How does a small helical protein hold on to a surface that is both greasy and charged? That was the problem posed by this site on a KTSC domain-containing protein, where aromatic rings lay among lysines, an arginine and an aspartate. A binder had to cover the rings without stranding the charges beside them. All structures and binding effects described here were predicted by a model, and none came from experiment.

The target sequence was: MNRQTVNSSNIVSIGYNPINRILEIEFKNGVYQYNGISSEIYEKLMNSPSKGKFFYSFIRDKYITKKIV

The starting minibinder was: MELTPYEREALSFLLMIKENGLPFPFELTPEEEEIILAALFLFKNGLYKGEDYKKYIERAIKIYSKKEKKMDKEMEEYLKRLDKKNGKGKGNQ

Predicted complex (target, then binder):
Amino acid sequence: MNRQTVNSSNIVSIGYNPINRILEIEFKNGVYQYNGISSEIYEKLMNSPSKGKFFYSFIRDKYITKKIV
Amino acid sequence: MELTPYEREALSFLLMIKENGLPFPFELTPEEEEIILAALFLFKNGLYKGEDYKKYIERAIKIYSKKEKKMDKEMEEYLKRLDKKNGKGKGNQ
């Protein structure tokens, strides 16, 4: 999955596959996939002035999560 | 009035939440919510240049910064849980 680098203190890069609704997030300590993320949530995340705070507020612990790396 | 980069980011984040119909990600008393919503109205409409408007922005930022400090701490704890939960691969002994 392709990821784009973002300006955030905690998030290094973010990628999304709209076909299988998987959001992939690179933190400094690993890469994780979040299952069942709608394209609307992804768009709000990417347009957020603070992607870390958006992630914490609306994505964390709400979706099935798997470590990839 | 010039907003600091921090103030502009905070107000932009809160405005994005409100405009997308999302709940604020922290508890607010009715008084705190009223202060934040007033500041967002002023920010959205560029009405923060007078001295009286500046203090309303400053009140909202004080509320937000206390909530943000808690959020940042909980985010650090979340990341430690992720690291610890998955850190048992090639462990040192």

The binder's first helix lay against the target's Pro49, Phe54 and Phe58, while its third ran from the target's Lys53 past Tyr56 to Phe27 and Tyr32. At each step, a script introduced mutations into the template, meaning the best design so far, and the variant was compared with that template.

## Step 1: E68D and L79I

E68D with L79I yielded a binder predicted to grip just about as firmly as the template, which was retained. The shorter Asp68 kept the salt bridge to the target's Lys53, though it no longer packed against it. Ile79, like the leucine, touched the target's Asn10 and Phe27. Preserving charge and hydrophobic character apparently sufficed.

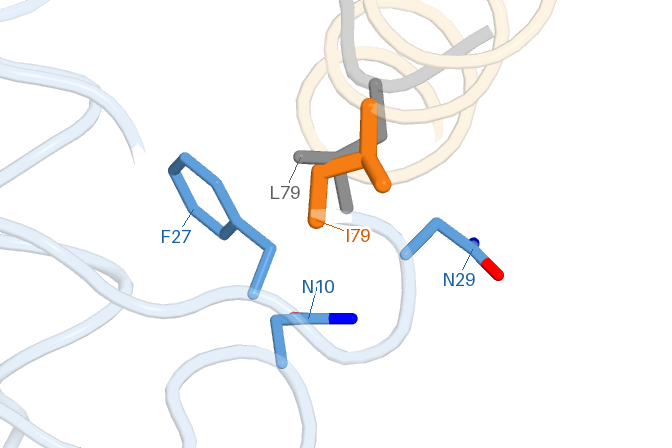
L79I near the target's Asn10 and Phe27, with the old side chain gray, the new one orange and target residues blue. These views use one predicted model apiece and draw its polar contacts as dashes; the text goes by what most predictions agree on, which may be fewer bonds.

## Step 2: F13L, E68K and D83G

For F13L, E68K and D83G, the computed verdict was strongly detrimental, and the model found no convincing way to dock the variant. The binder's Phe13 had rested on the target's Lys53 and Phe54, while Asp83 had only grazed the surface. A smaller residue at 13, a positive charge facing the target's Lys53 and a helix-loosening glycine were all plausible culprits.

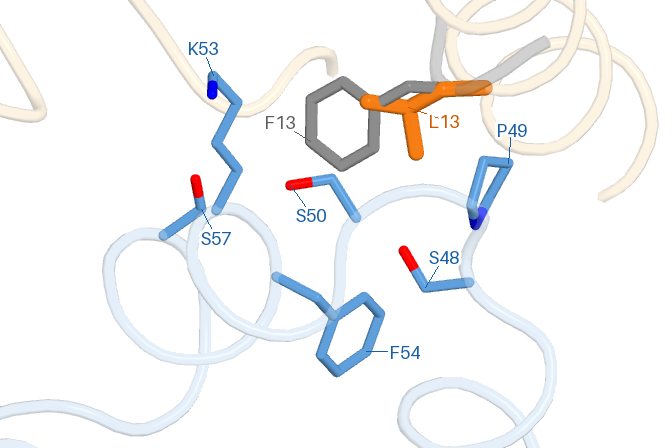
F13L overlaid on the template's pose, near the target's Lys53 and Phe54.

## Step 3: S12L, M16Y and L22E

Once S12L, M16Y and L22E were made, the binder was expected to hold about as tightly as before, so the template stayed. Leu12 still met the target's Pro49. Tyr16 added contact with the target's Asn47 and a hydrogen bond to the backbone of Lys44, whose side chain paired with the binder's Glu22. The binder's Pro23, however, left the target's Phe58. Gains and losses may have cancelled.

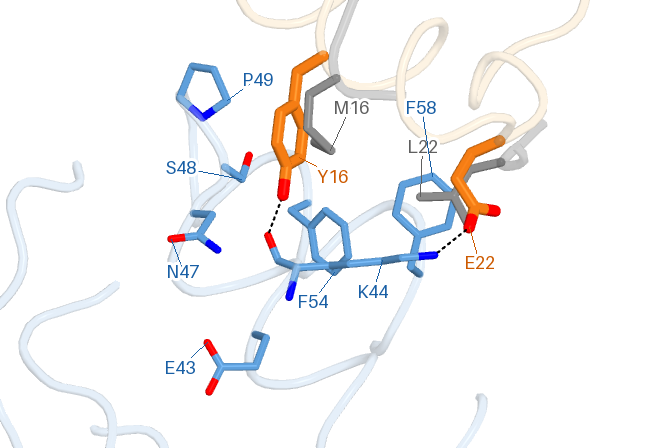
M16Y and L22E near the target's Lys44, Asn47, Phe54 and Phe58.

## Step 4: E74I and N86D

E74I with N86D gave a weaker predicted grip. The binder's Glu74 had both packed against the target's Tyr56 and hydrogen-bonded to it, and isoleucine could supply only the packing. Asp86 also lost the asparagine's contact with the target's Lys67. Either loss could have mattered.

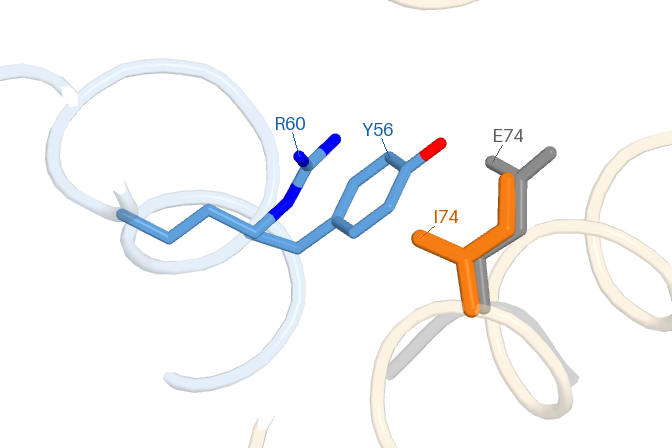
E74I beside the target's Tyr56 and Arg60.

## Step 5: N20T, E74I and N86D

With N20T joining E74I and N86D, the modelled verdict was detrimental. Thr20 still touched the target's Lys44, and this time Asp86 reached Lys67. But the hydrogen bond to the target's Tyr56 was again missing, and some packing on Pro49, Tyr56 and Phe58 slipped. That recurring loss cast suspicion on position 74.

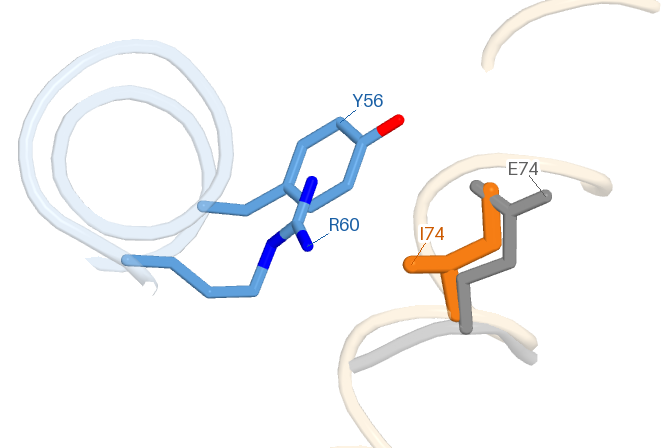
E74I in this variant, with the target's Tyr56 and Arg60.

## Step 6: S12A and M16F

After S12A and M16F, the binder was predicted to grip more tightly, and it became the template. Ala12 kept the contact with the target's Pro49. Phe16 retained the methionine's contacts with the target's Ser48, Pro49 and Phe54, and extended to Lys44 and Asn47. A broad, rigid ring probably covered this patch better, although alanine's preference for helices may also have helped.

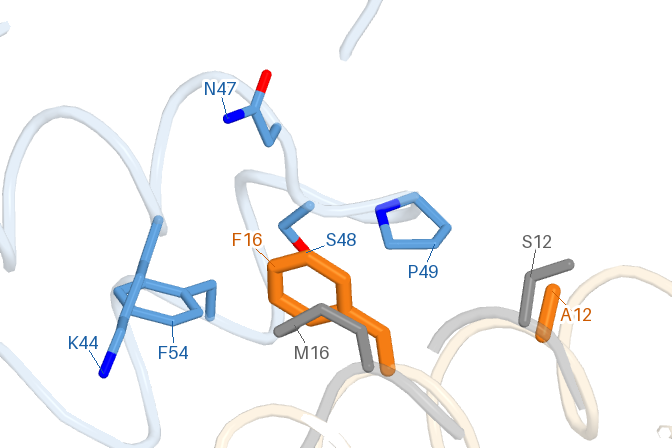
M16F and S12A against the target's Lys44, Asn47, Ser48, Pro49 and Phe54.

## Step 7: I17L, K18Y and Y53E

I17L, K18Y and Y53E produced a binder with a firmer computed grip, and all were carried forward. Leu17 lay on the target's Phe58 as isoleucine had, while binder positions 18 and 53 made no lasting target contact before or after. Elsewhere, the binder's Met75 gained contact with the target's Phe27. The benefit may have been indirect.

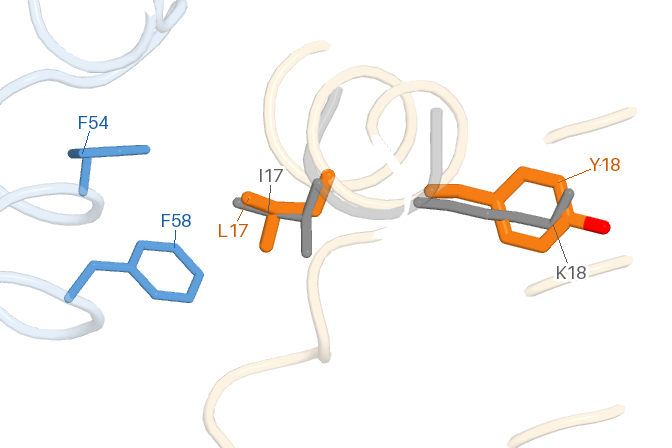
I17L and K18Y, with the target's Phe54 and Phe58.

## Step 8: L22W and M75W

The prediction for L22W with M75W was severely detrimental. Both tryptophans touched more of the target, Trp22 adding Phe54 and Trp75 adding Gly52. Yet the binder's Asp72 lost its salt bridge to the target's Lys53, and its Leu82 lost a backbone hydrogen bond to the target's Tyr32. The extra bulk may have nudged the third helix out of place.

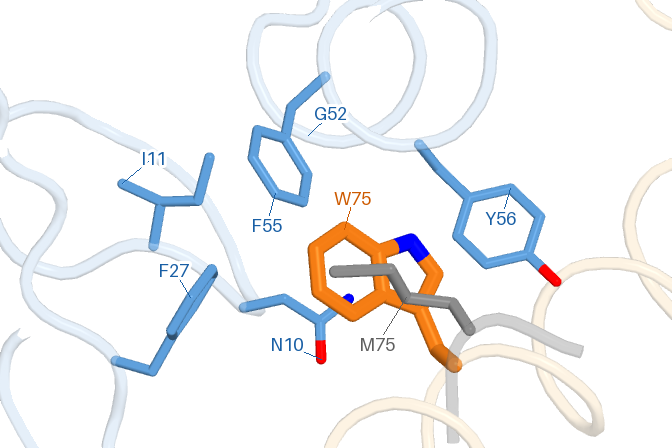
M75W among the target's Asn10, Phe27, Gly52, Phe55 and Tyr56.

## Step 9: L17Y, N20S and L22A

With L17Y, N20S and L22A in place, the binder was expected to hold far more loosely, and no reliable complex emerged. Both leucines had rested on the target's Phe58, and the binder's Leu22 and Asn20 had touched the target's Lys44. Enlarging one leucine while trimming the other probably spoiled the fit around the ring.

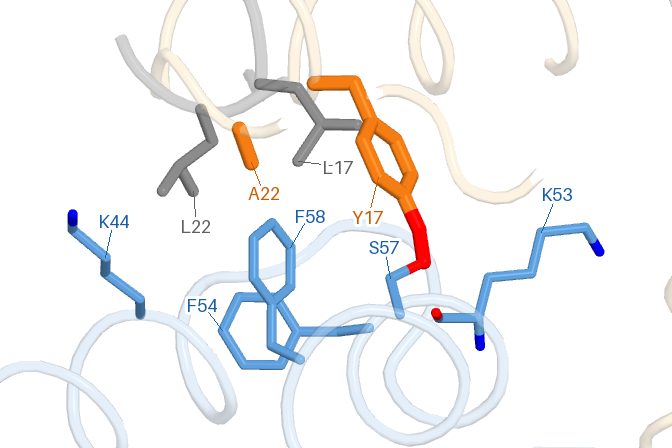
L17Y and L22A near the target's Lys44, Phe54 and Phe58.

## Step 10: L17R, Y64F and D83E

L17R, Y64F and D83E yielded a much weaker predicted binder, whose placement was uncertain. The binder's Tyr64 and Asp83 had only brushed the target, and their replacements were conservative. The likelier problem was arginine at 17, which put a charge where leucine had covered the target's Phe58.

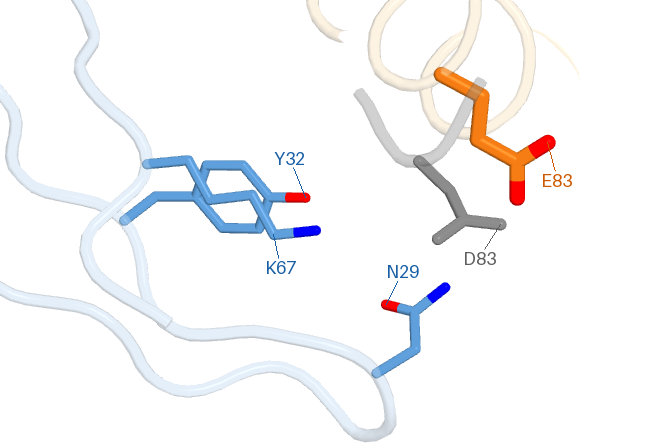
D83E overlaid on the template's pose, near the target's Asn29, Tyr32 and Lys67.

## Step 11: F16A, E74K and L82Y

For F16A, E74K and L82Y, the computed effect was very harmful, leaving no trustworthy pose. Alanine removed the ring spanning the target's Pro49 and Phe54. Lysine reversed the charge beside the target's Tyr56 and Arg60, and tyrosine added bulk where leucine had fitted against the target's Phe27 and Tyr32. Any of these could have been responsible.

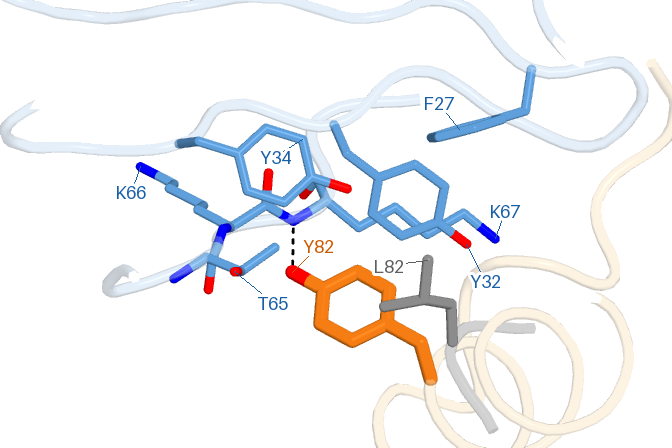
L82Y near the target's Phe27, Tyr32 and Tyr34.

## Step 12: A12D and R81N

Once A12D and R81N were made, the modelled grip was far looser. Asp12 still touched the target's Pro49, but a carboxylate is a poor partner for that nonpolar ring. Asn81 lost the arginine's salt bridge to the target's Asp61, and the binder's Asp72 parted from the target's Lys53. New contacts with the target's Tyr32 apparently could not compensate.

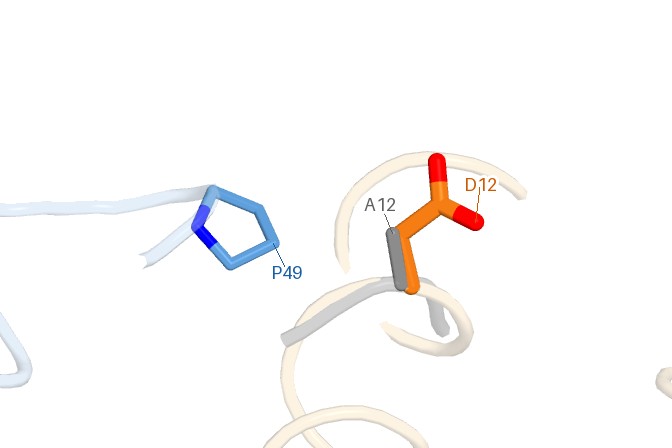
A12D beside the target's Pro49.

## Step 13: Y6H and K55N

Y6H with K55N gave a binder predicted to grip more firmly, and it took over as the template. Neither binder position made steady contact with the target, before or after. An effect on the binder's own fold was possible, but the contacts offered no explanation.

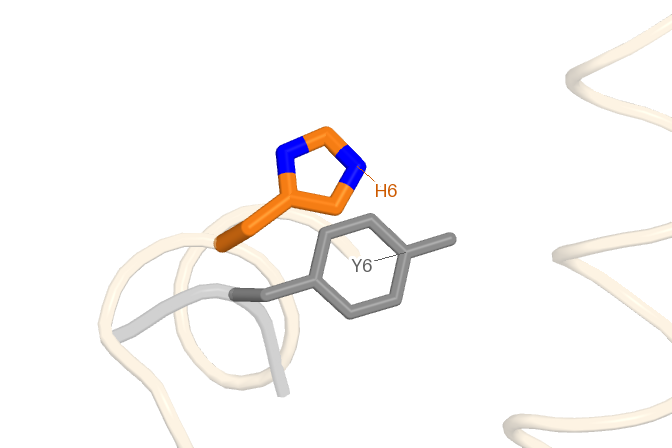
Y6H, with no target residue close enough to be drawn.

## Step 14: L17I and Y18R

The computed verdict on L17I with Y18R was inconsequential, and the template was kept. Ile17 covered the target's Phe58 as leucine had, and position 18 stayed clear of the target. Either aliphatic side chain seemed to serve at 17. This hinted that Y53E had mattered in step 7, though it was never tested alone.

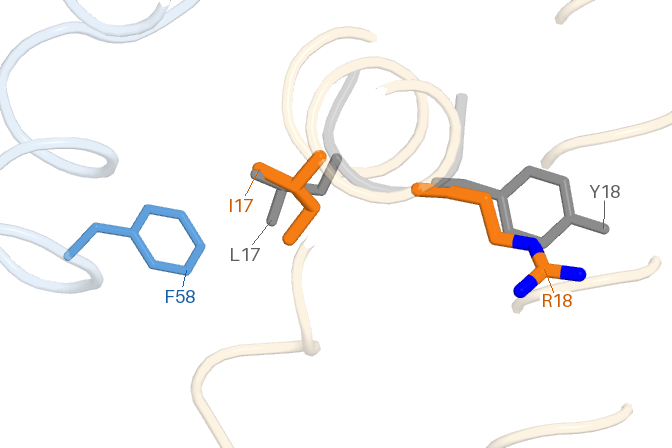
L17I and Y18R, with the target's Phe58.

## Step 15: A12F and M71G

After A12F and M71G, the binder was expected to grip much more loosely. Phe12 gained no partner beyond the target's Pro49. Methionine at 71 had packed against the target's Lys53 and Tyr56, whereas glycine scarcely reached Tyr56. Glycine probably both left a gap and destabilized the helix.

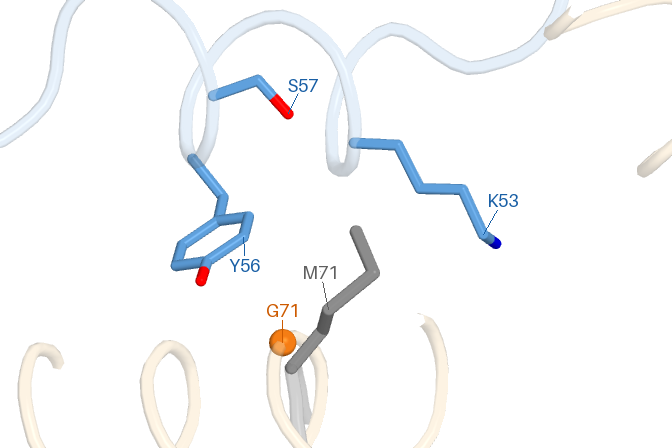
M71G near the target's Lys53, Tyr56 and Ser57.

## Step 16: Y64R and M71Q

Y64R with M71Q yielded a far weaker grip in the model. Gln71 kept the contact with the target's Tyr56 but lost Lys53, as did the binder's Asp72. Arg64, like the tyrosine, only skimmed that lysine, but brought a like charge toward it. Repulsion and reduced nonpolar cover may both have contributed.

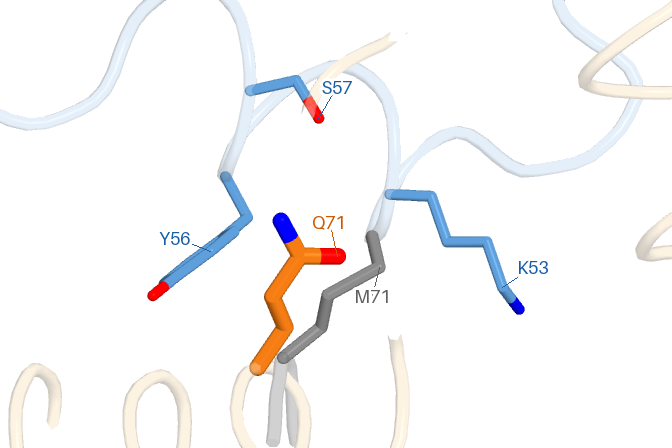
M71Q beside the target's Lys53, Tyr56 and Ser57.

## Step 17: F16N, N20Y and R81H

F16N, N20Y and R81H were together predicted to be detrimental. Of the phenylalanine's broad patch on the target, Asn16 retained only Pro49. Tyr20 exchanged a hydrogen bond to the target's Lys44 for one to Asn47, and His81 gave up the salt bridge to the target's Asp61. The new ring at 20 seemingly could not offset those losses.

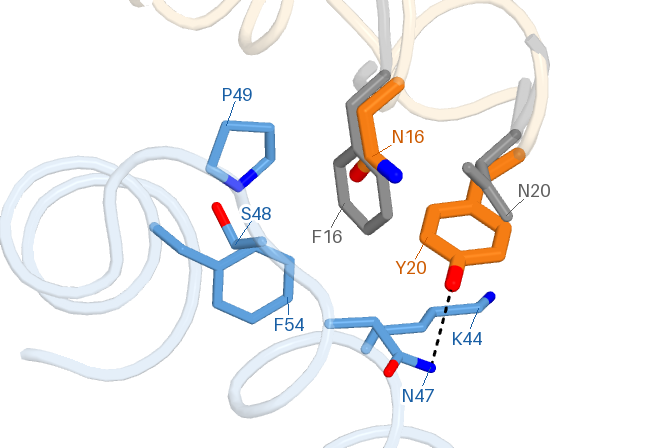
F16N and N20Y near the target's Lys44, Asn47, Pro49 and Phe54.

## Step 18: F13N and Y78D

With F13N and Y78D, the binder was expected to hold far less tightly, and the model could not settle on a pose. Its Phe13 had covered the target's Ser50, Lys53 and Phe54. Its Tyr78 had hydrogen-bonded to the target's Tyr34 while lying against Phe55, Arg60 and Asp61. Swapping both rings for small polar groups probably removed an anchor from each of these helices.

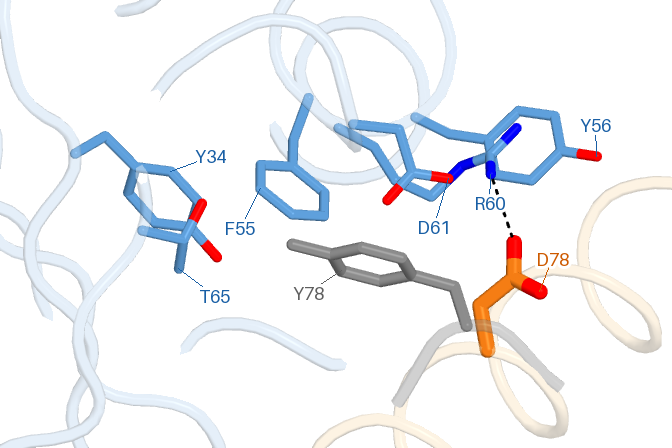
Y78D among the target's Tyr34, Phe55, Arg60 and Asp61.

## Step 19: N20Q and E74M

N20Q with E74M produced a binder with a weaker predicted grip. The longer Gln20 lost the hydrogen bond to the target's Lys44. Met74 still packed on the target's Tyr56, but could make neither the glutamate's hydrogen bond to it nor its salt bridge to Arg60. As with isoleucine, packing alone appeared insufficient.

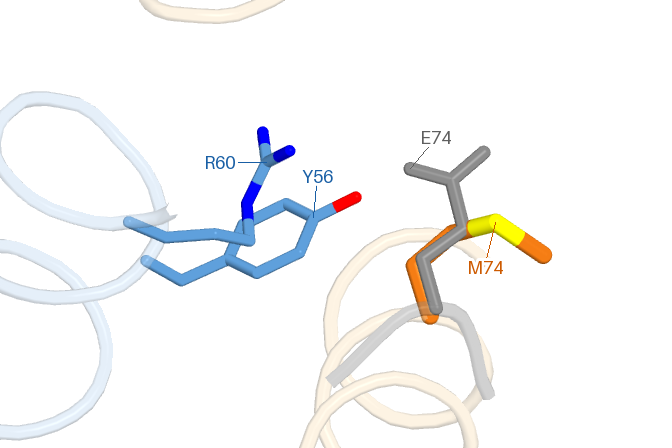
E74M beside the target's Tyr56 and Arg60.

## What the target wanted

The best design came from step 13 and carried Y6H, S12A, M16F, I17L, K18Y, Y53E and K55N. It was predicted to bind far better than the start, with a confidently modelled interface.

Its sequence was: MELTPHEREALAFLLFLYENGLPFPFELTPEEEEIILAALFLFKNGLYKGEDEKNYIERAIKIYSKKEKKMDKEMEEYLKRLDKKNGKGKGNQ

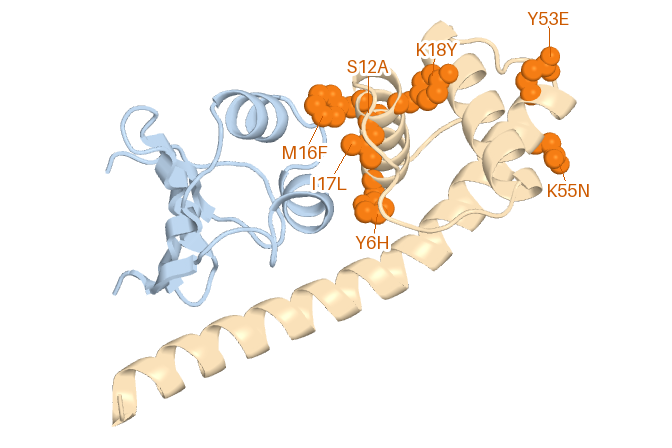
The final complex, with the target pale blue, the binder pale orange and side chains that differ from the start as orange spheres.

Because mutations came in groups, the lessons for individual positions remained inferences. On the binder's first helix, the predictions favored aromatic rings at 13 and 16 over the target's Phe54, alanine at 12 against Pro49, and leucine or isoleucine at 17 on Phe58. The binder's Asn20 suited the target's Lys44.

On the third helix, they favored acids at 68 and 72 for the target's Lys53, glutamate at 74 for Tyr56 and Arg60, and arginine at 81 for Asp61. Methionines at 71 and 75, Tyr78, and aliphatic residues at 79 and 82 supplied the binder's cover over the target's aromatic surface.

The predictions argued against shrinking those anchors, placing positive charge near the target's Lys53, removing the acid at binder position 74, and forcing in tryptophans for extra contact. Overall, they favored closely fitted nonpolar side chains on the target's rings, bordered by polar partners for its charges.